# Side-chain edits in a minibinder against Entamoeba eIF4E

The target is a putative eukaryotic translation initiation factor 4E (eIF4E) from Entamoeba, or possibly one domain of it. The modelled site spans several strands, neighbouring loops and part of a helix, and faces a three-helix minibinder of 71 residues.

Target sequence: MTTTKEIVPVHFLTTGWTYWFDLGINQVFSTSGVTATPIYTTHSVEEFWGLYDSIEKQTTLPKGIDSFFFRSGIEPKTTENGGKLQFNLQINTSSKAEFAEDVWLKLMLSCIGETIPLRDKVNGVSFSLRSFAKLTVWLKTDKEDDLRKVISFMRTTLNIPTSIDFHFFSHRGKNTTIKELN

Starting binder: MKLTLAEKVRRFIEHQLDLLLEAGIVEEFIDNLKDFLENDITDPELKRIFREELPIVEKEIREKDAARKAQ

Modelled complex:
């Protein structure tokens, strides 16, 4: 006699993760701060898939829209420390757009699964739609050794080609620095 | 749940207006949104959504502002 294992319907996340939406309107007001709007906070794997299945694919949205996926309680804005690790993907063909969508999904999955290196130093990830896809990992750290660990993850787990360079934008104090990393 | 682009745009406008209602600068924000619609949005679908949703949210926030000032 075989027993049917009950399927567990809810897999709770370590923390909630919030999806944010931004039309880029902050340049209209000249004011600083958060202009993105929190849309939905997911607390389980099941809620994450409900959210993902409910939103449009990023590459089909109007250009200029930013999407953010941030740990609950953290706002998608410049902080005193850390910075943004960014890279760009072409989306000018159907297959390149599909790759960018796949990377975006894998980044969000890596957030909820806590598999991004230095997970306690990851604030969130974002997808900025331009003529290309601008993907960003928002970090509490600016140490090069830490950045190299995240880049290695991006190369090996998310299959980001070595031809794609990373750029780091530091938040430190009132000074912003830009570093190119590979 | 349904999180269409139109619903997200509406929530975005409402969120910005609610924040600015507390700050007392709602009229400046509404004026800036109208300028943004006319001068900066080029995507036809987004422009259509703004034209449809902005007046609705504007009416609602102005009613909220008037009620606040009457107290």

Every structure and effect on binding described here is computed, not measured. Each variant makes one edit to the current lead, initially the starting binder, and is compared with it. An edit is carried forward only if it improves the prediction.

## L3F

L3, in the binder's opening loop, rests against target I39, S54 and I55. With phenylalanine here, predicted affinity is about the same. The ring also reaches target Y40 and L51, and a backbone hydrogen bond forms with S54, but the added contacts bring no clear benefit, so leucine stays.

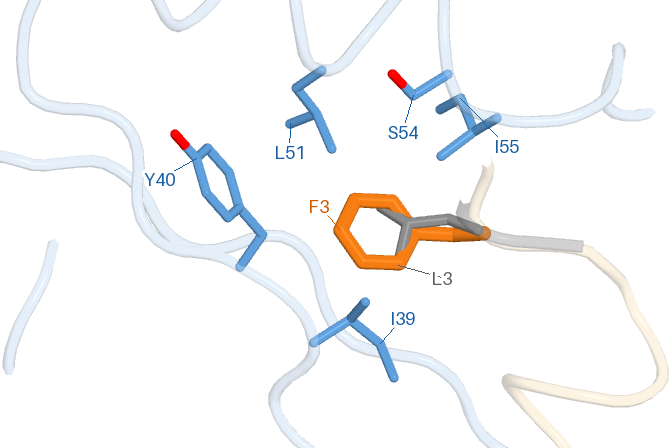
L3F, with the old side chain in gray, the new one in orange, and target I39, Y40, L51, S54 and I55 in blue. Throughout, dashed lines are the polar contacts of just the one model drawn; the text goes by what most predictions agree on, which may be fewer bonds.

## K8I

On binder helix 1, K8 lies against target Y19 and F21, hydrogen-bonds to Y19 and forms a salt bridge with E56. The isoleucine variant comes out behind in the prediction. The model cannot place it reliably, plausibly because a short, uncharged side chain can supply neither polar interaction.

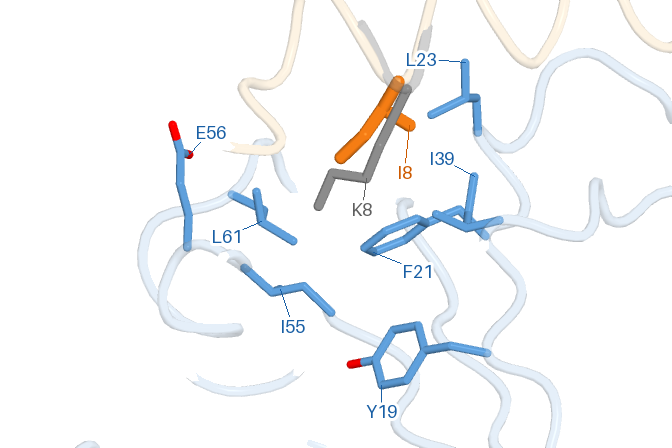
K8I among target residues including Y19, F21 and E56.

## F12W

The ring of binder F12, in helix 1, touches target F21, D22, L23 and I25. Predicted affinity increases with tryptophan, and this variant becomes the current lead. W12 contacts target F21, L23, I25 and N26 and hydrogen-bonds to D22. Elsewhere, binder H15 gains a hydrogen bond to the target A36 backbone, while binder V9 loses target L23. Tryptophan probably suits this mixed surface because it combines a broad ring with an NH donor.

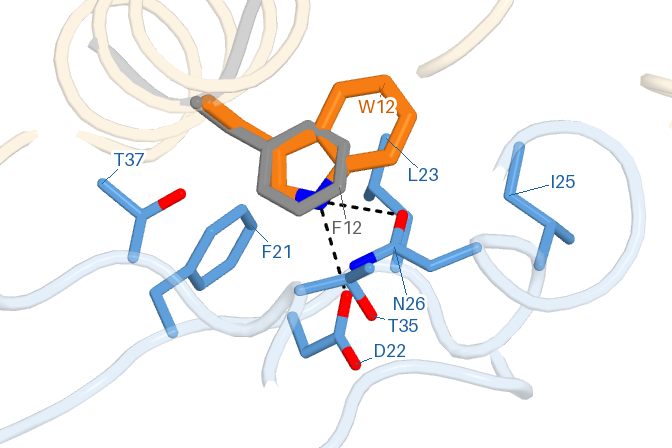
F12W beside target F21, D22, L23, I25 and N26.

## M1Y

The binder's first residue, M1, nestles against target Y40, L51 and S54, with a backbone hydrogen bond to S54. The tyrosine variant is predicted to bind more weakly. Y1 only grazes S54, although binder L20 picks up target T31. A rigid ring may be unable to settle where flexible methionine does.

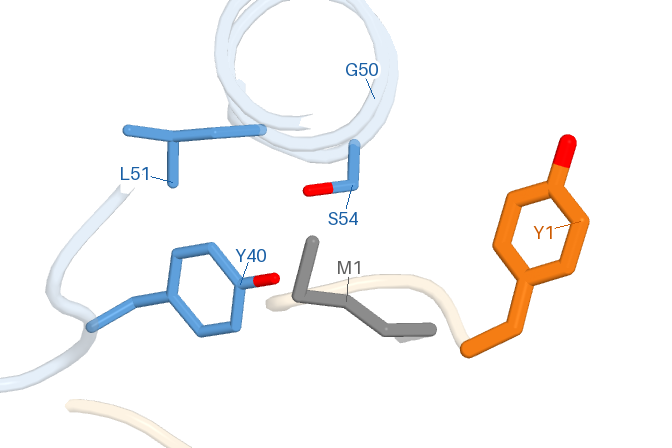
M1Y near target Y40, G50, L51 and S54.

## L5N

Early in binder helix 1, L5 contacts target F21 and P62 and makes a backbone hydrogen bond to E56. Changing it to asparagine decreases predicted affinity sharply. No dependable bound arrangement emerges, but a polar amide is probably a poor partner for these nonpolar rings.

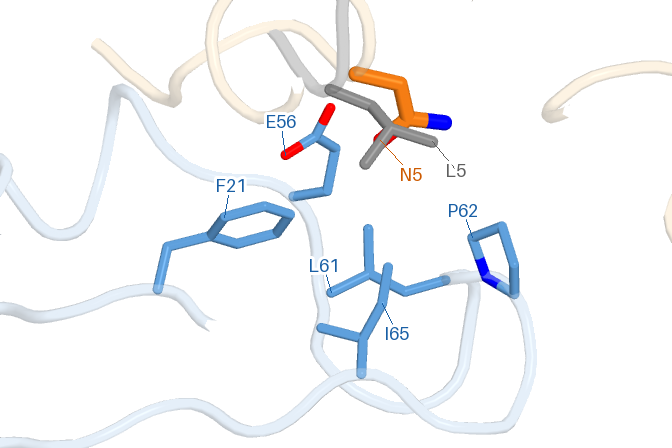
L5N laid onto the earlier design's pose, with target F21, E56, L61, P62 and I65.

## R11W

Binder R11, in helix 1, leans on target I39 and hydrogen-bonds to its backbone. With tryptophan, the design is less likely to bind, by the model. W11 still touches I39, but the hydrogen bond is gone, suggesting that bulk cannot replace arginine's long polar reach.

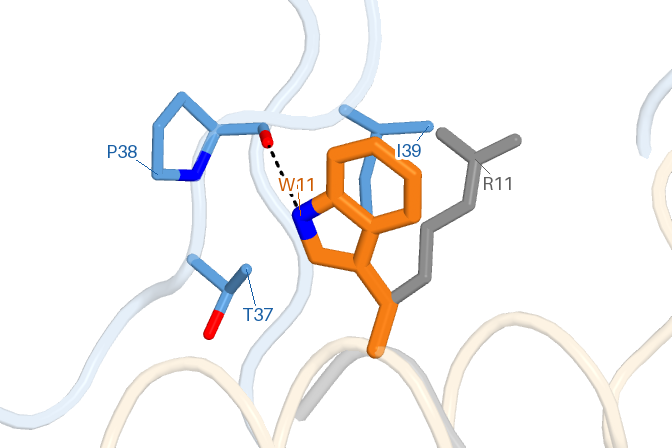
R11W alongside target T37, P38 and I39.

## K8F

Phenylalanine now replaces binder K8, the partner of target Y19, F21 and E56. This variant comes out far behind in the prediction, and its position on the target is uncertain. Both an aliphatic and an aromatic replacement lose ground, so lysine's charged tip and slender shape probably matter even among aromatic neighbours.

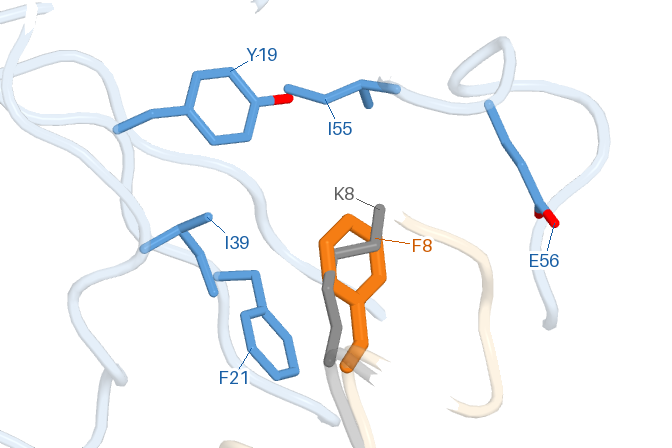
K8F with target Y19, F21, I39, I55 and E56.

## D43V

D43 sits in the loop between binder helices 2 and 3 and touches target P62. The valine variant is predicted to bind much more weakly, and the model finds no trustworthy placement for it. The original contact does not explain so large an effect. Aspartate may support a loop shape that branched valine disfavors.

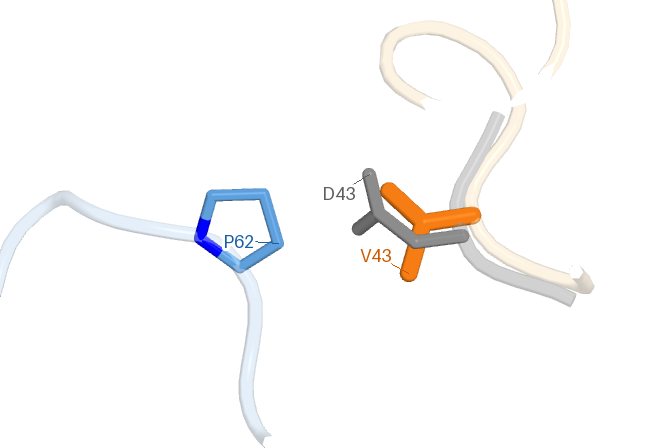
D43V superimposed on the earlier design's pose, next to target P62.

## L5V

Valine shortens binder L5, which meets target F21 and P62 and bonds through its backbone to E56. Predicted affinity decreases. Of those partners, V5 keeps only P62. Contacts also shift elsewhere: binder M1 loses target Y40 and S54, and binder W12 loses target I25, while binder F36, D43 and E45 gain contacts. Taken with L5N, this suggests that the position needs leucine's length as well as its nonpolar character.

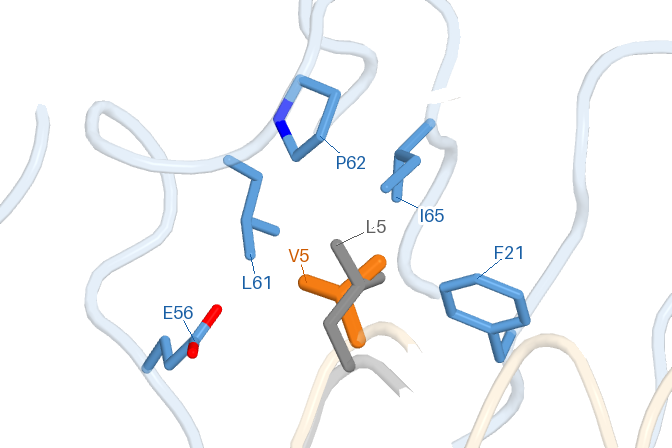
L5V facing target F21, E56, L61, P62 and I65.

## H15I

In helix 1, binder H15 touches target T37 and hydrogen-bonds to both T37 and the A36 backbone. Isoleucine puts the design behind in the prediction. I15 still meets T37 but makes neither bond. New contacts from binder K8 to target I39 and from binder W12 to target T37 apparently cannot make up the loss.

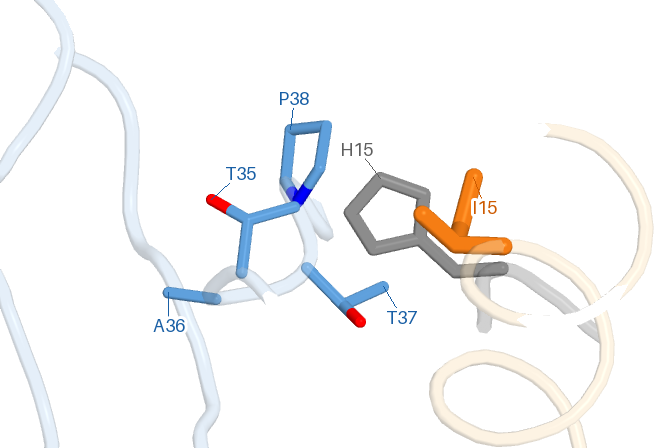
H15I beside target T35, A36, T37 and P38.

## F29G

The binder's F29, on helix 2, contacts a target loop residue that also happens to be F29. With glycine in the binder, predicted affinity increases greatly, and F12W+F29G becomes the current lead. G29 has only glancing contact with the target ring, while binder H15 trades its hydrogen bond to target T37 for one to the V34 backbone. The contacts alone do not account for the gain. Perhaps the bulky side chain crowds the target loop, and removing it lets the surfaces settle together.

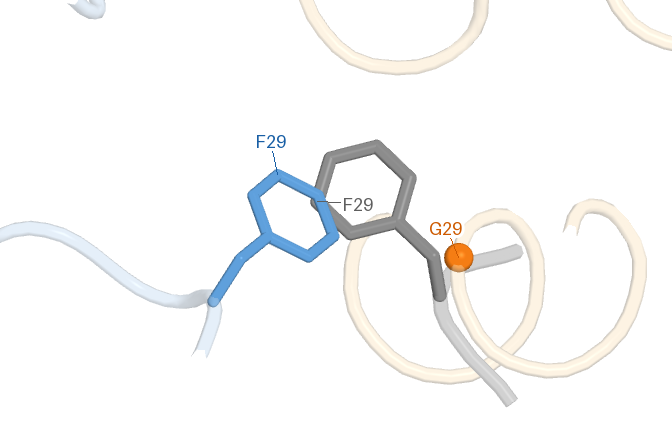
Binder edit F29G opposite the target's F29.

## W12L

In the current lead, binder W12 lies against target F21 and L23 and hydrogen-bonds to D22 and the T35 backbone. Leucine makes the design less likely to bind, by the model. L12 retains the nonpolar contacts but neither bond, and binder H15 loses its bonds to the target V34 and A36 backbones while reaching P38. Tryptophan's advantage over both leucine and phenylalanine plausibly comes from size and hydrogen bonding together.

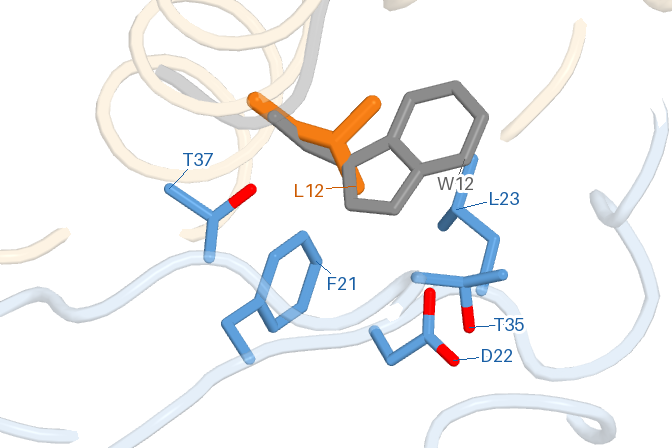
W12L among target F21, D22, L23, T35 and T37.

## L19Y

Binder L19, further along helix 1, only brushes target G33 and V34. The tyrosine variant comes out roughly level in the prediction and is not kept. Y19 reaches target T31, a loop contact that seems to add little.

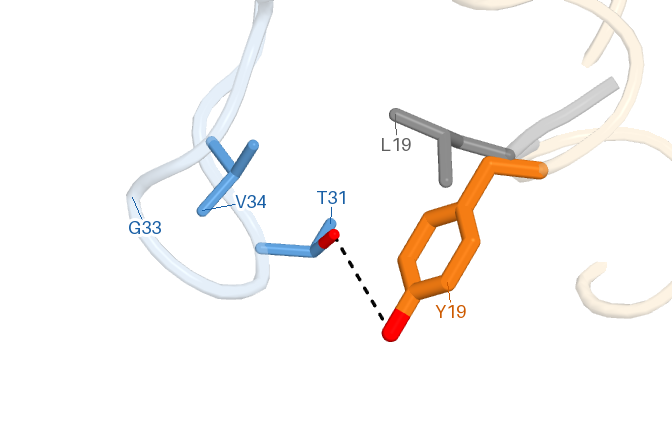
L19Y near target T31, G33 and V34.

## L46M

From helix 3, binder L46 meets target L23 and P62. Methionine leaves predicted affinity essentially unchanged, so leucine remains. M46 keeps both partners and adds target I65, suggesting that either nonpolar side chain covers this patch adequately.

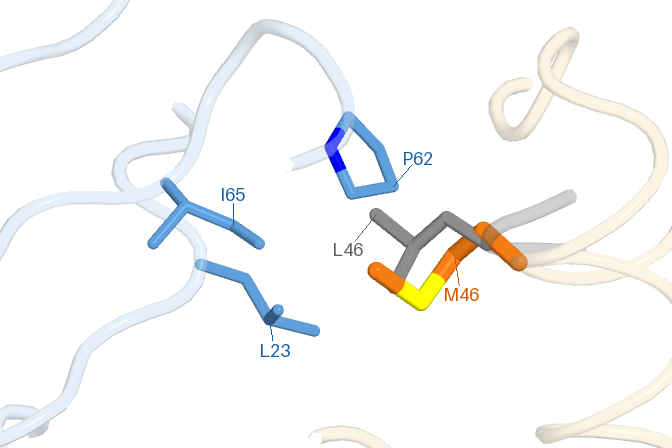
L46M with target L23, P62 and I65.

## N32V

N32, on binder helix 2, sits against target F29. The valine variant is predicted to bind more tightly and becomes the current lead. V32 touches target Q27 as well as F29, and binder L19 now reaches that ring too. A small nonpolar side chain probably matches the aromatic surface better than an amide does.

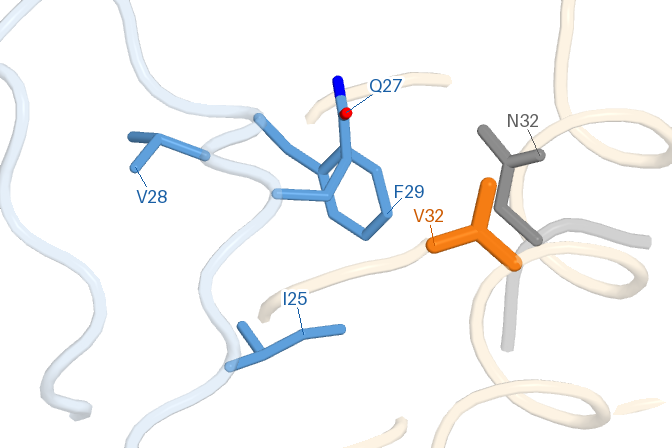
N32V beside target I25, Q27, V28 and F29.

## F12W+F29G+N32V

The best design of the series carries F12W+F29G+N32V. It comes out far ahead of the starting binder in the prediction, and its interface is modelled with confidence.

Final binder: MKLTLAEKVRRWIEHQLDLLLEAGIVEEGIDVLKDFLENDITDPELKRIFREELPIVEKEIREKDAARKAQ

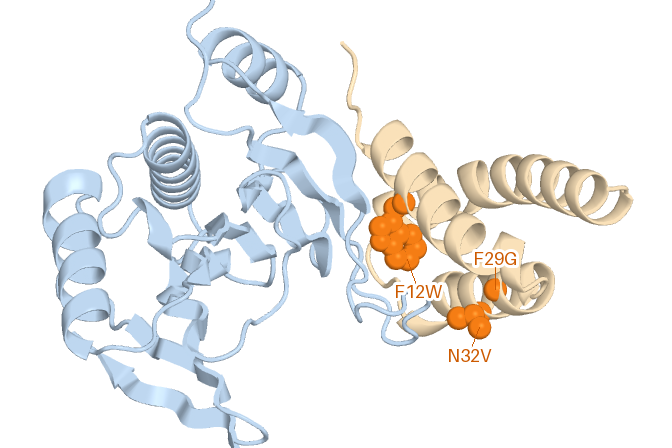
The whole final complex, with the target in pale blue, the binder in pale orange and the edited positions F12W+F29G+N32V as orange spheres.

## What this target wants from a binder

The predictions favor an interface built around binder helix 1. Position 5 prefers leucine against target F21 and P62, and position 8 a lysine that reaches target Y19 and E56. Tryptophan does best at 12, covering target F21 and L23 while bonding to D22. At 11 and 15, arginine and histidine supply hydrogen bonds to the target's I39 backbone and T37.

Around target F29, the model favors modest bulk on helix 2, with glycine at binder position 29 and valine at 32. Methionine at 1 and aspartate at 43 are worth keeping, though each is compared with only one alternative. Binder positions 3, 19 and 46 tolerate the replacements tried without gaining from the new contacts.

The predictions argue against making position 5 shorter or polar, placing aromatic rings at 1 or 29, and exchanging the binder's polar K8, R11, H15 or D43 for hydrophobic side chains.